Engineer: The target is a transcriptional regulator from Xanthomonadales, possibly just one domain: MTNKDSLKKAISLAGGQRRLAAALGIKQPSISEWLKRGQVPVERVARVTQITGMTREELRPDIFGLGEPMDRKRGKAA

The starting nanobody is: QVQLQESGGGLVQPGGSLRLSCIASGRTSDIAFIGWFRQVPGKERTFVSGILWNSGDTYYVNSVKGRFTISRDRAKNTVYLQMNSLKPEDTAVYYCAAVLHGKPGPYWGQGTQVTVSS

Backbone model:
Amino acid sequence: MTNKDSLKKAISLAGGQRRLAAALGIKQPSISEWLKRGQVPVERVARVTQITGMTREELRPDIFGLGEPMDRKRGKAA
Amino acid sequence: QVQLQESGGGLVQPGGSLRLSCIASGRTSDIAFIGWFRQVPGKERTFVSGILWNSGDTYYVNSVKGRFTISRDRAKNTVYLQMNSLKPEDTAVYYCAAVLHGKPGPYWGQGTQVTVSS
Repeated sequence: MTNKDSLKKAISLAGGQRRLAAALGIKQPSISEWLKRGQVPVERVARVTQITGMTREELRPDIFGLGEPMDRKRGKAA
Repeated sequence: QVQLQESGGGLVQPGGSLRLSCIASGRTSDIAFIGWFRQVPGKERTFVSGILWNSGDTYYVNSVKGRFTISRDRAKNTVYLQMNSLKPEDTAVYYCAAVLHGKPGPYWGQGTQVTVSS
């Protein structure tokens, strides 16, 4: 829904901030910084989709999810 | 703080080609990503293609893969969209947008019309 809600979902699906950071090969404080900004950085979207199964449209709806006039069934990569 | 100017739109026949340009100015050092979007009257703007500024990694929606190529010239702060094998369904106003590091929402250009018609 919001960029922040998507980030929280990604953290949950990965099993927590530490596990997400480890999967990305970054330090956990980077995830805390993403939470302060309320979004997954666009340069990390591809790897977060691989780790969590979320789509890029889910992770950054403000960029990839614009202009959906139809049903919002989006569990799949576009 | 970032301004974008699109150009290169026009009228072409089906199967034709156009190259769109997007020149960024202002606080361009913060750009993380530039994307192209398109809008058909009566519908919302949709993502077409984008490029990560530093890595050069590219994104395309399925309907344009193999036909459109996005590229960048960092020295000129310019992104290009080469559009080949154009179809009538590609007809739209095309916008470029910049995503800045640590900032909400894209910054939008004014748009350029692309019309593909017999």

How does it sit?

Analyst: All structures and outcomes here are computed predictions, untested by experiment. Numbering is sequential along each chain, not by antibody convention. Binder F33, F37, F47, L52, Y59, V99 and W108 cover a hydrophobic patch formed by target V42, I63, F64 and L66. The backbone of binder Y60 hydrogen-bonds to target R56.

Engineer: What comes of mutating the binder from H to Y at position 101 and P to L at position 106?

Analyst: H101 grazes target E43, and P106 grazes target D62. The pair is predicted to improve binding and gives the working design. The binder shifts, both new residues pack against those same partners, and its K103 backbone hydrogen-bonds to target Q39. Fuller packing may help, though neither mutation can be credited alone.

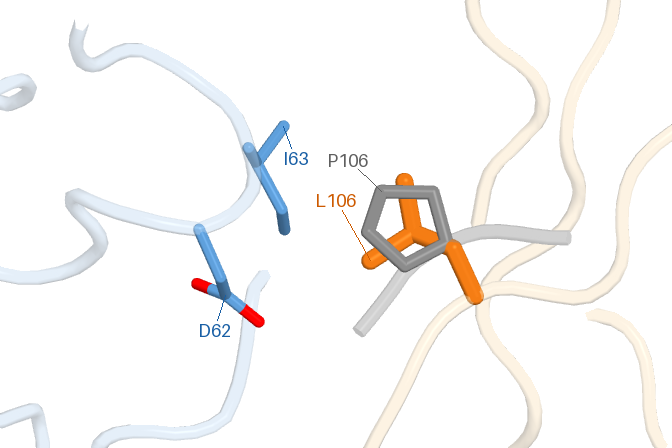
P to L at position 106 beside target D62 and I63, with the old side chain gray, the new orange and target residues blue. Throughout, dashed lines are the polar contacts of just the one model drawn; a bond that most other predictions lack is treated as absent in the text.

Engineer: And F to L at position 33?

Analyst: F33 rests on target V42, I63 and F64. Predicted affinity hardly changes, so F33 stays. In a shifted pose leucine keeps only V42, suggesting the ring's wider reach is dispensable.

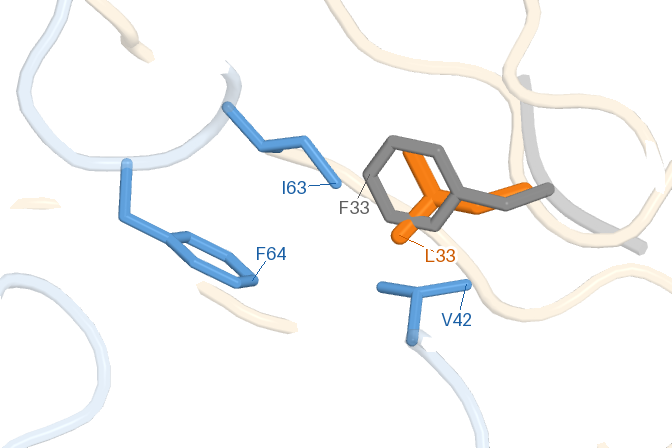
F to L at position 33, with target V42, I63 and F64.

Engineer: What about V to I at position 99?

Analyst: V99 packs against target V42 and I63. Isoleucine is expected to reduce affinity sharply. No reliable pose emerges; perhaps there is no room for another carbon.

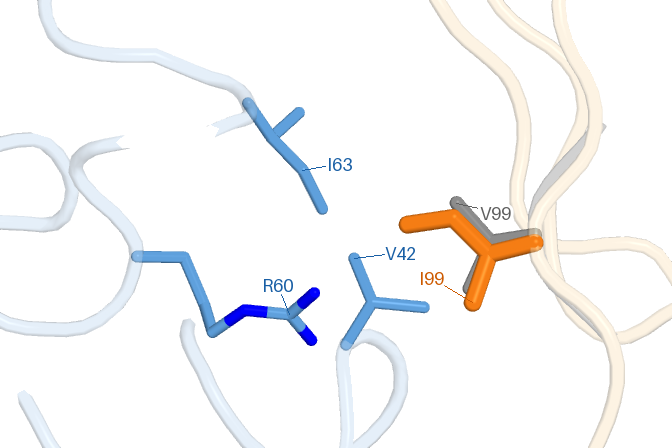
V to I at position 99, with target V42, R60 and I63.

Engineer: L to K at position 52, with P to E at position 104?

Analyst: L52 lies against target V42 and E43, while P104 skims target Q39. By the model, this design is far less likely to bind, and its placement is uncertain. A charge beside hydrophobic V42 could be costly, but either mutation may be responsible.

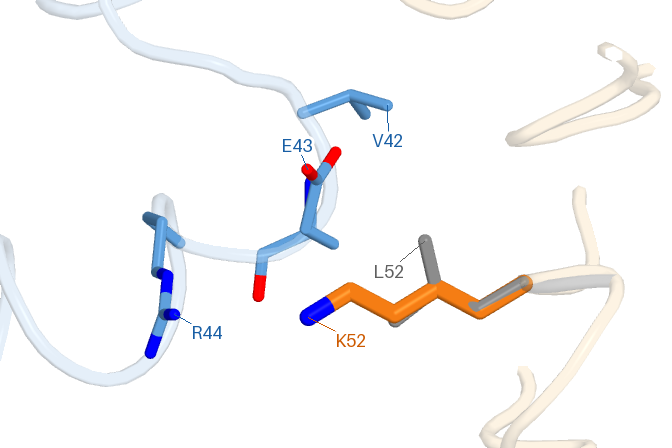
L to K at position 52, laid onto the earlier design's pose, with target V42, E43 and R44.

Engineer: F to Y at position 33, with L to F at position 52?

Analyst: F33 covers target V42, I63 and F64, and L52 meets target V42 and E43. Predicted affinity is much lower, with no dependable pose. A buried hydroxyl or a bulkier ring might disrupt the packing.

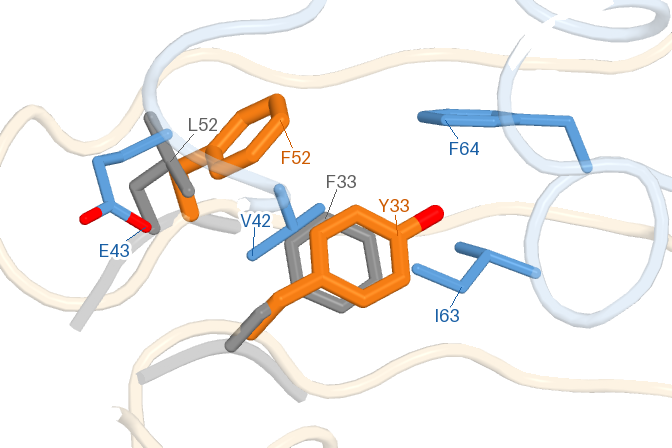
F to Y at position 33 and L to F at position 52, with target V42, E43, I63 and F64.

Engineer: What does P to T at position 104 do?

Analyst: P104 only brushes target Q39. Threonine is expected to enhance affinity greatly and joins the working design. The pose adjusts, and T104 packs against target R37 and Q39. Removing proline's backbone constraint may let the CDR3 loop settle against them.

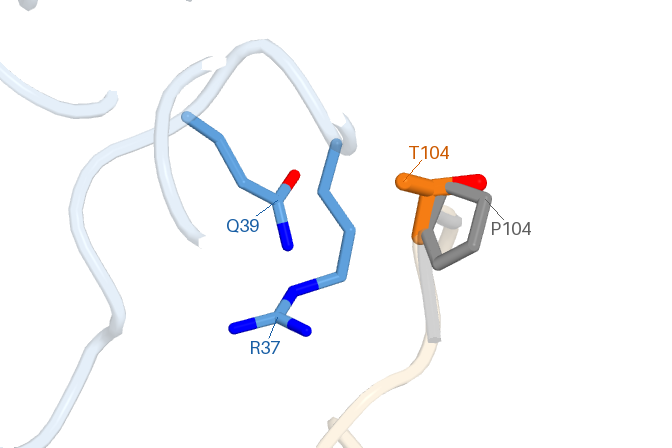
P to T at position 104, with target R37 and Q39.

Engineer: And A to M at position 32?

Analyst: A32 lightly touches target V42 and E43. Methionine is predicted to impair binding severely. It packs against both, so the contacts don't explain the loss; a long side chain may strain the CDR1 loop.

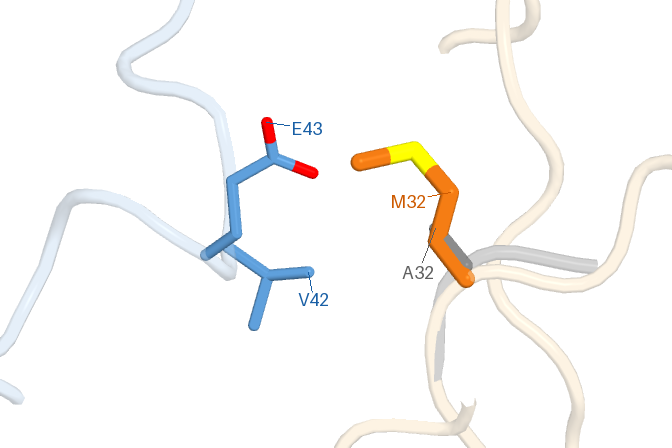
A to M at position 32, with target V42 and E43.

Engineer: What about going back from Y to H at position 101?

Analyst: Y101 leans on target E43. Predicted affinity is about the same, and Y101 stays. Histidine hydrogen-bonds to E43, while binder T104 loses target Q39. This hints that L106 supplied the earlier gain, although the loop has since changed.

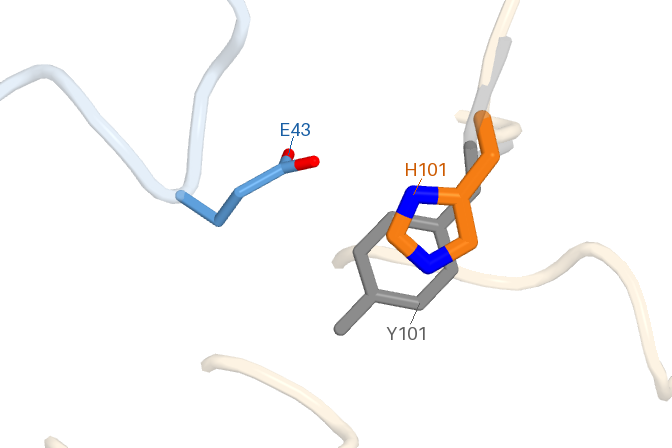
Y to H at position 101, with target E43.

Engineer: L to G at position 52, with L to F at position 106?

Analyst: L52 contacts target V42 and E43, and L106 now only grazes target D62 and I63. The pair is expected to reduce affinity greatly. F106 packs against D62 and I63, but G52 makes no lasting contact. In the shifted pose, binder V99 loses target I63 and binder S63 loses its hydrogen bond to target E68. A gap at 52 or crowding at 106 could be the cause.

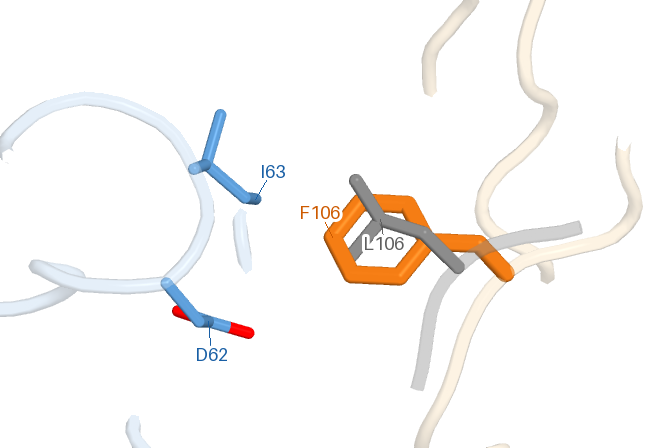
L to F at position 106, with target D62 and I63.

Engineer: S to F at position 29, with K to V at position 103?

Analyst: S29 has no stable target contact, and the K103 backbone hydrogen-bonds to target Q39. Predicted affinity is far lower. F29 finds no partner, V103 merely brushes Q39, and binder T104 loses target R37 and Q39 as the pose moves. Branched valine may reshape the loop, though its effect isn't isolated.

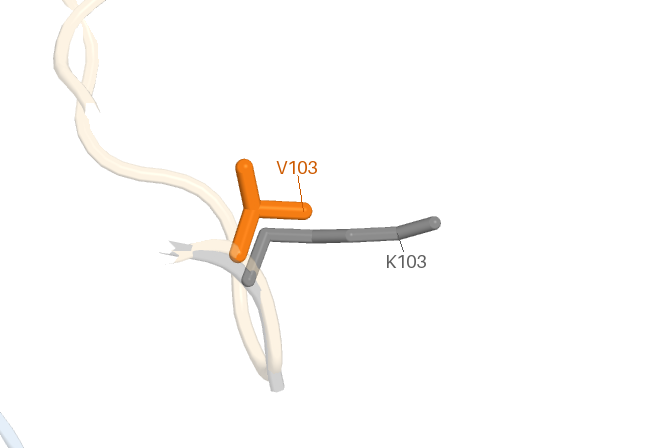
K to V at position 103, with no target residue close enough to draw.

Engineer: How about Y to F at position 59?

Analyst: Y59 packs against target R56 and F64. Predicted binding is essentially unchanged, so Y59 remains. Phenylalanine keeps both contacts, suggesting the hydroxyl adds little.

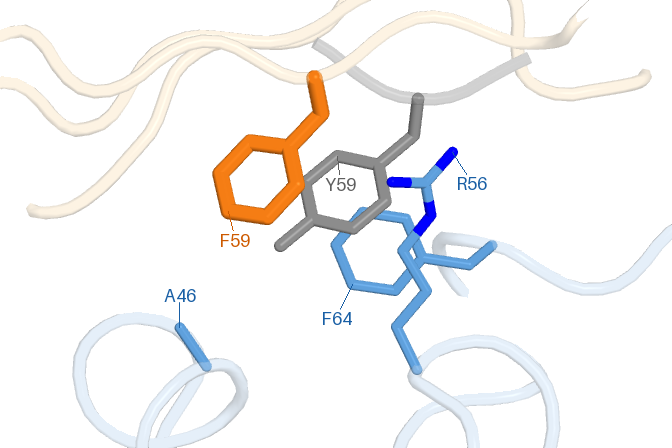
Y to F at position 59, with target A46, R56 and F64.

Engineer: V to T at position 99, with L to F at position 106?

Analyst: V99 sits on target V42 and I63, while L106 skims target D62 and I63. The model makes this design much less likely to bind. F106 again packs closer, but the binder shifts, T99 only grazes V42, and binder F33 loses target F64. A hydroxyl may suit the hydrophobic patch poorly, though F106 is also suspect.

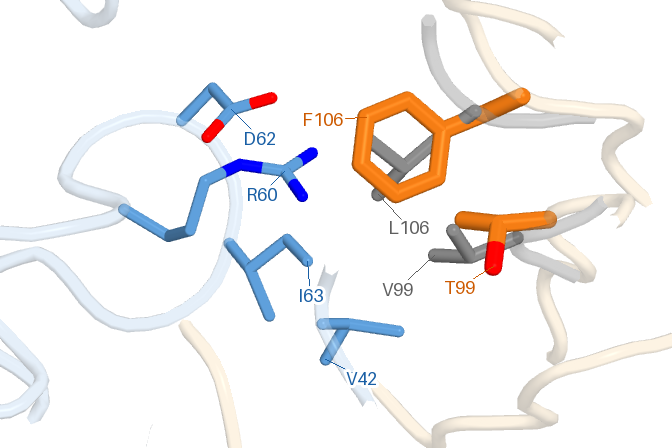
V to T at position 99 and L to F at position 106, with target V42, R60, D62 and I63.

Engineer: A to V at position 32, with G to D at position 102?

Analyst: A32 just reaches target V42 and E43, as G102 does target R37. Together the mutations are predicted to impair binding greatly. The pose shifts: V32 packs against E43, binder Y101 loses it, and D102 only brushes R37. Extra bulk at 32 would fit the methionine result, but aspartate may contribute.

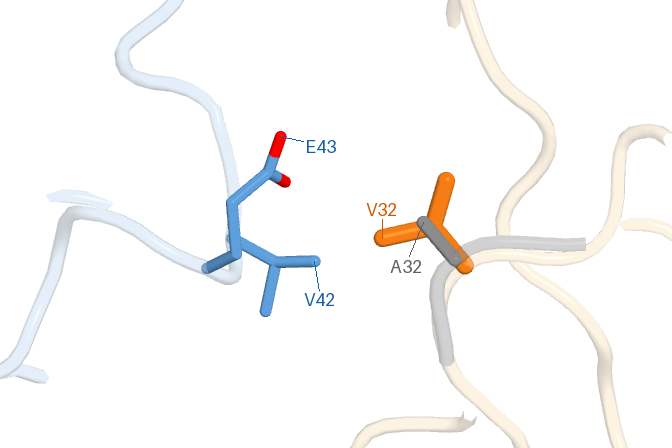
A to V at position 32, with target V42 and E43.

Engineer: And Y to I at position 101?

Analyst: Y101 rests against target E43. Expected affinity holds level, and the working design stands. The binder moves, I101 has no steady partner, and binder S63 loses its bond to target E68. Neither lost contact seems essential.

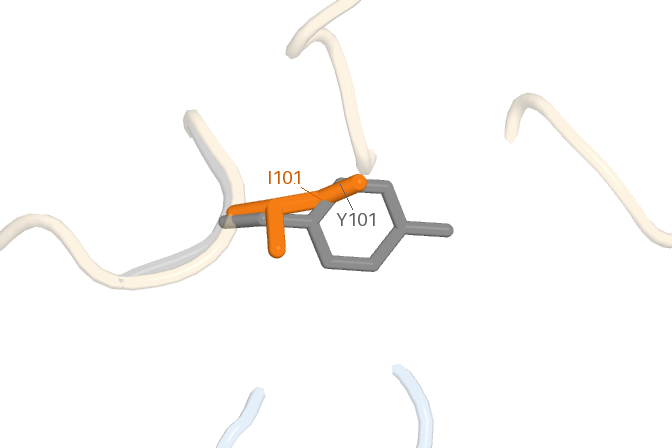
Y to I at position 101, with the old binder laid onto the new pose and no target residue near enough to draw.

Engineer: G to Y at position 102, with T to V at position 104?

Analyst: G102 grazes target R37, and T104 packs against target R37 and Q39. Predicted affinity is similar, so neither mutation is kept. Both new residues pack against R37. Threonine's hydroxyl may be unnecessary, unless tyrosine compensates for its loss.

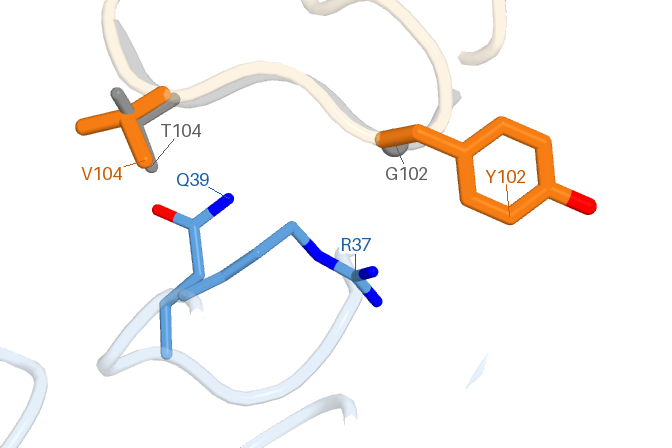
G to Y at position 102 and T to V at position 104, with target R37 and Q39.

Engineer: What about L to Y at position 106?

Analyst: L106 lightly contacts target D62 and I63. Tyrosine is expected to reduce affinity steeply, and no trustworthy pose results. Along with both phenylalanine designs, this suggests an aromatic ring fits poorly here.

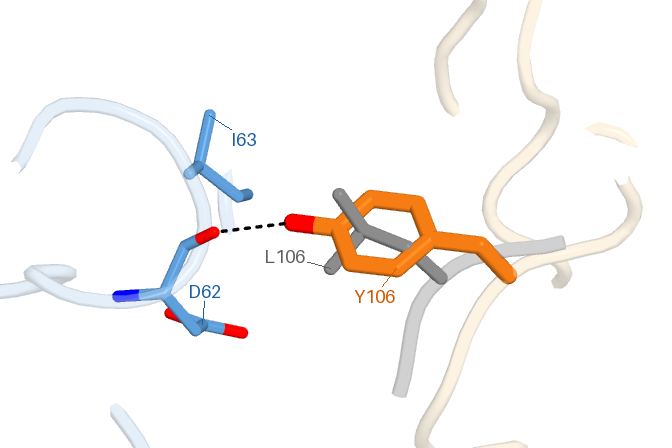
L to Y at position 106, with target D62 and I63.

Engineer: Y to K at position 101, with G to D at position 102?

Analyst: Y101 meets target E43, and G102 skims target R37. By the model, binding is about as likely as before, so the pair isn't adopted. In a shifted pose, K101 makes no lasting contact despite E43's opposite charge, while D102 forms a backbone hydrogen bond with R37. Tolerance of aspartate here points toward V32 as the problem in the earlier pairing.

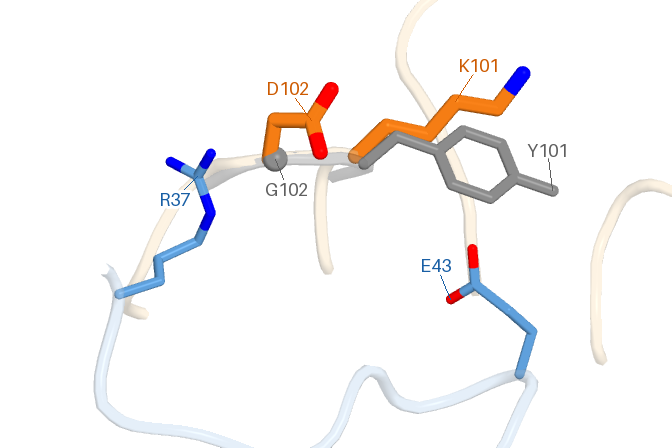
Y to K at position 101 and G to D at position 102, with target R37 and E43.

Engineer: Which design comes out best overall?

Analyst: The one carrying H to Y at position 101, P to T at position 104 and P to L at position 106. Its predicted affinity is far higher than the starting design's, and its interface is confidently modelled: QVQLQESGGGLVQPGGSLRLSCIASGRTSDIAFIGWFRQVPGKERTFVSGILWNSGDTYYVNSVKGRFTISRDRAKNTVYLQMNSLKPEDTAVYYCAAVLYGKTGLYWGQGTQVTVSS

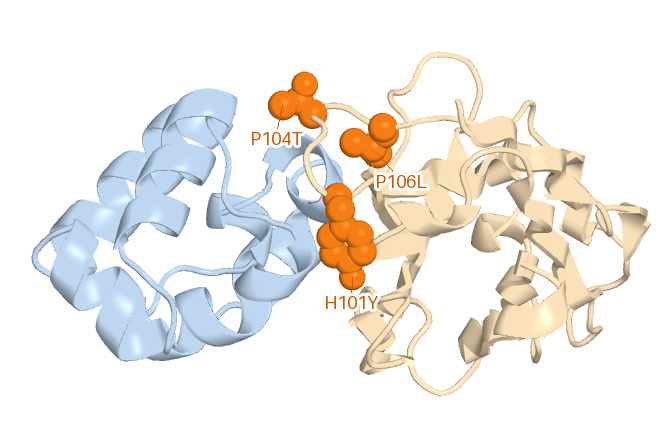
The whole final complex, with the target pale blue, the binder pale orange and side chains that differ from the start as orange spheres.

Engineer: What does this target want from a binder?

Analyst: The predictions favor closely fitting hydrophobic cover for target V42, I63 and F64, supplied by binder F33, F37, F47, L52, Y59 and V99. Keep valine at 99 and probably leucine at 52, which changes only in paired mutations. Position 33 accepts phenylalanine or leucine, and 59 tyrosine or phenylalanine. Beside target R37 and Q39, they favor threonine over proline at binder 104, with the K103 backbone hydrogen bond intact. Binder positions 101 and, less certainly, 102 are permissive.

They disfavor enlarging binder A32 or V99, aromatics at 106 and, tentatively, polar groups against the hydrophobic patch. Added contact alone is a poor guide, since several larger side chains touch more of the target in designs with much lower predicted affinity.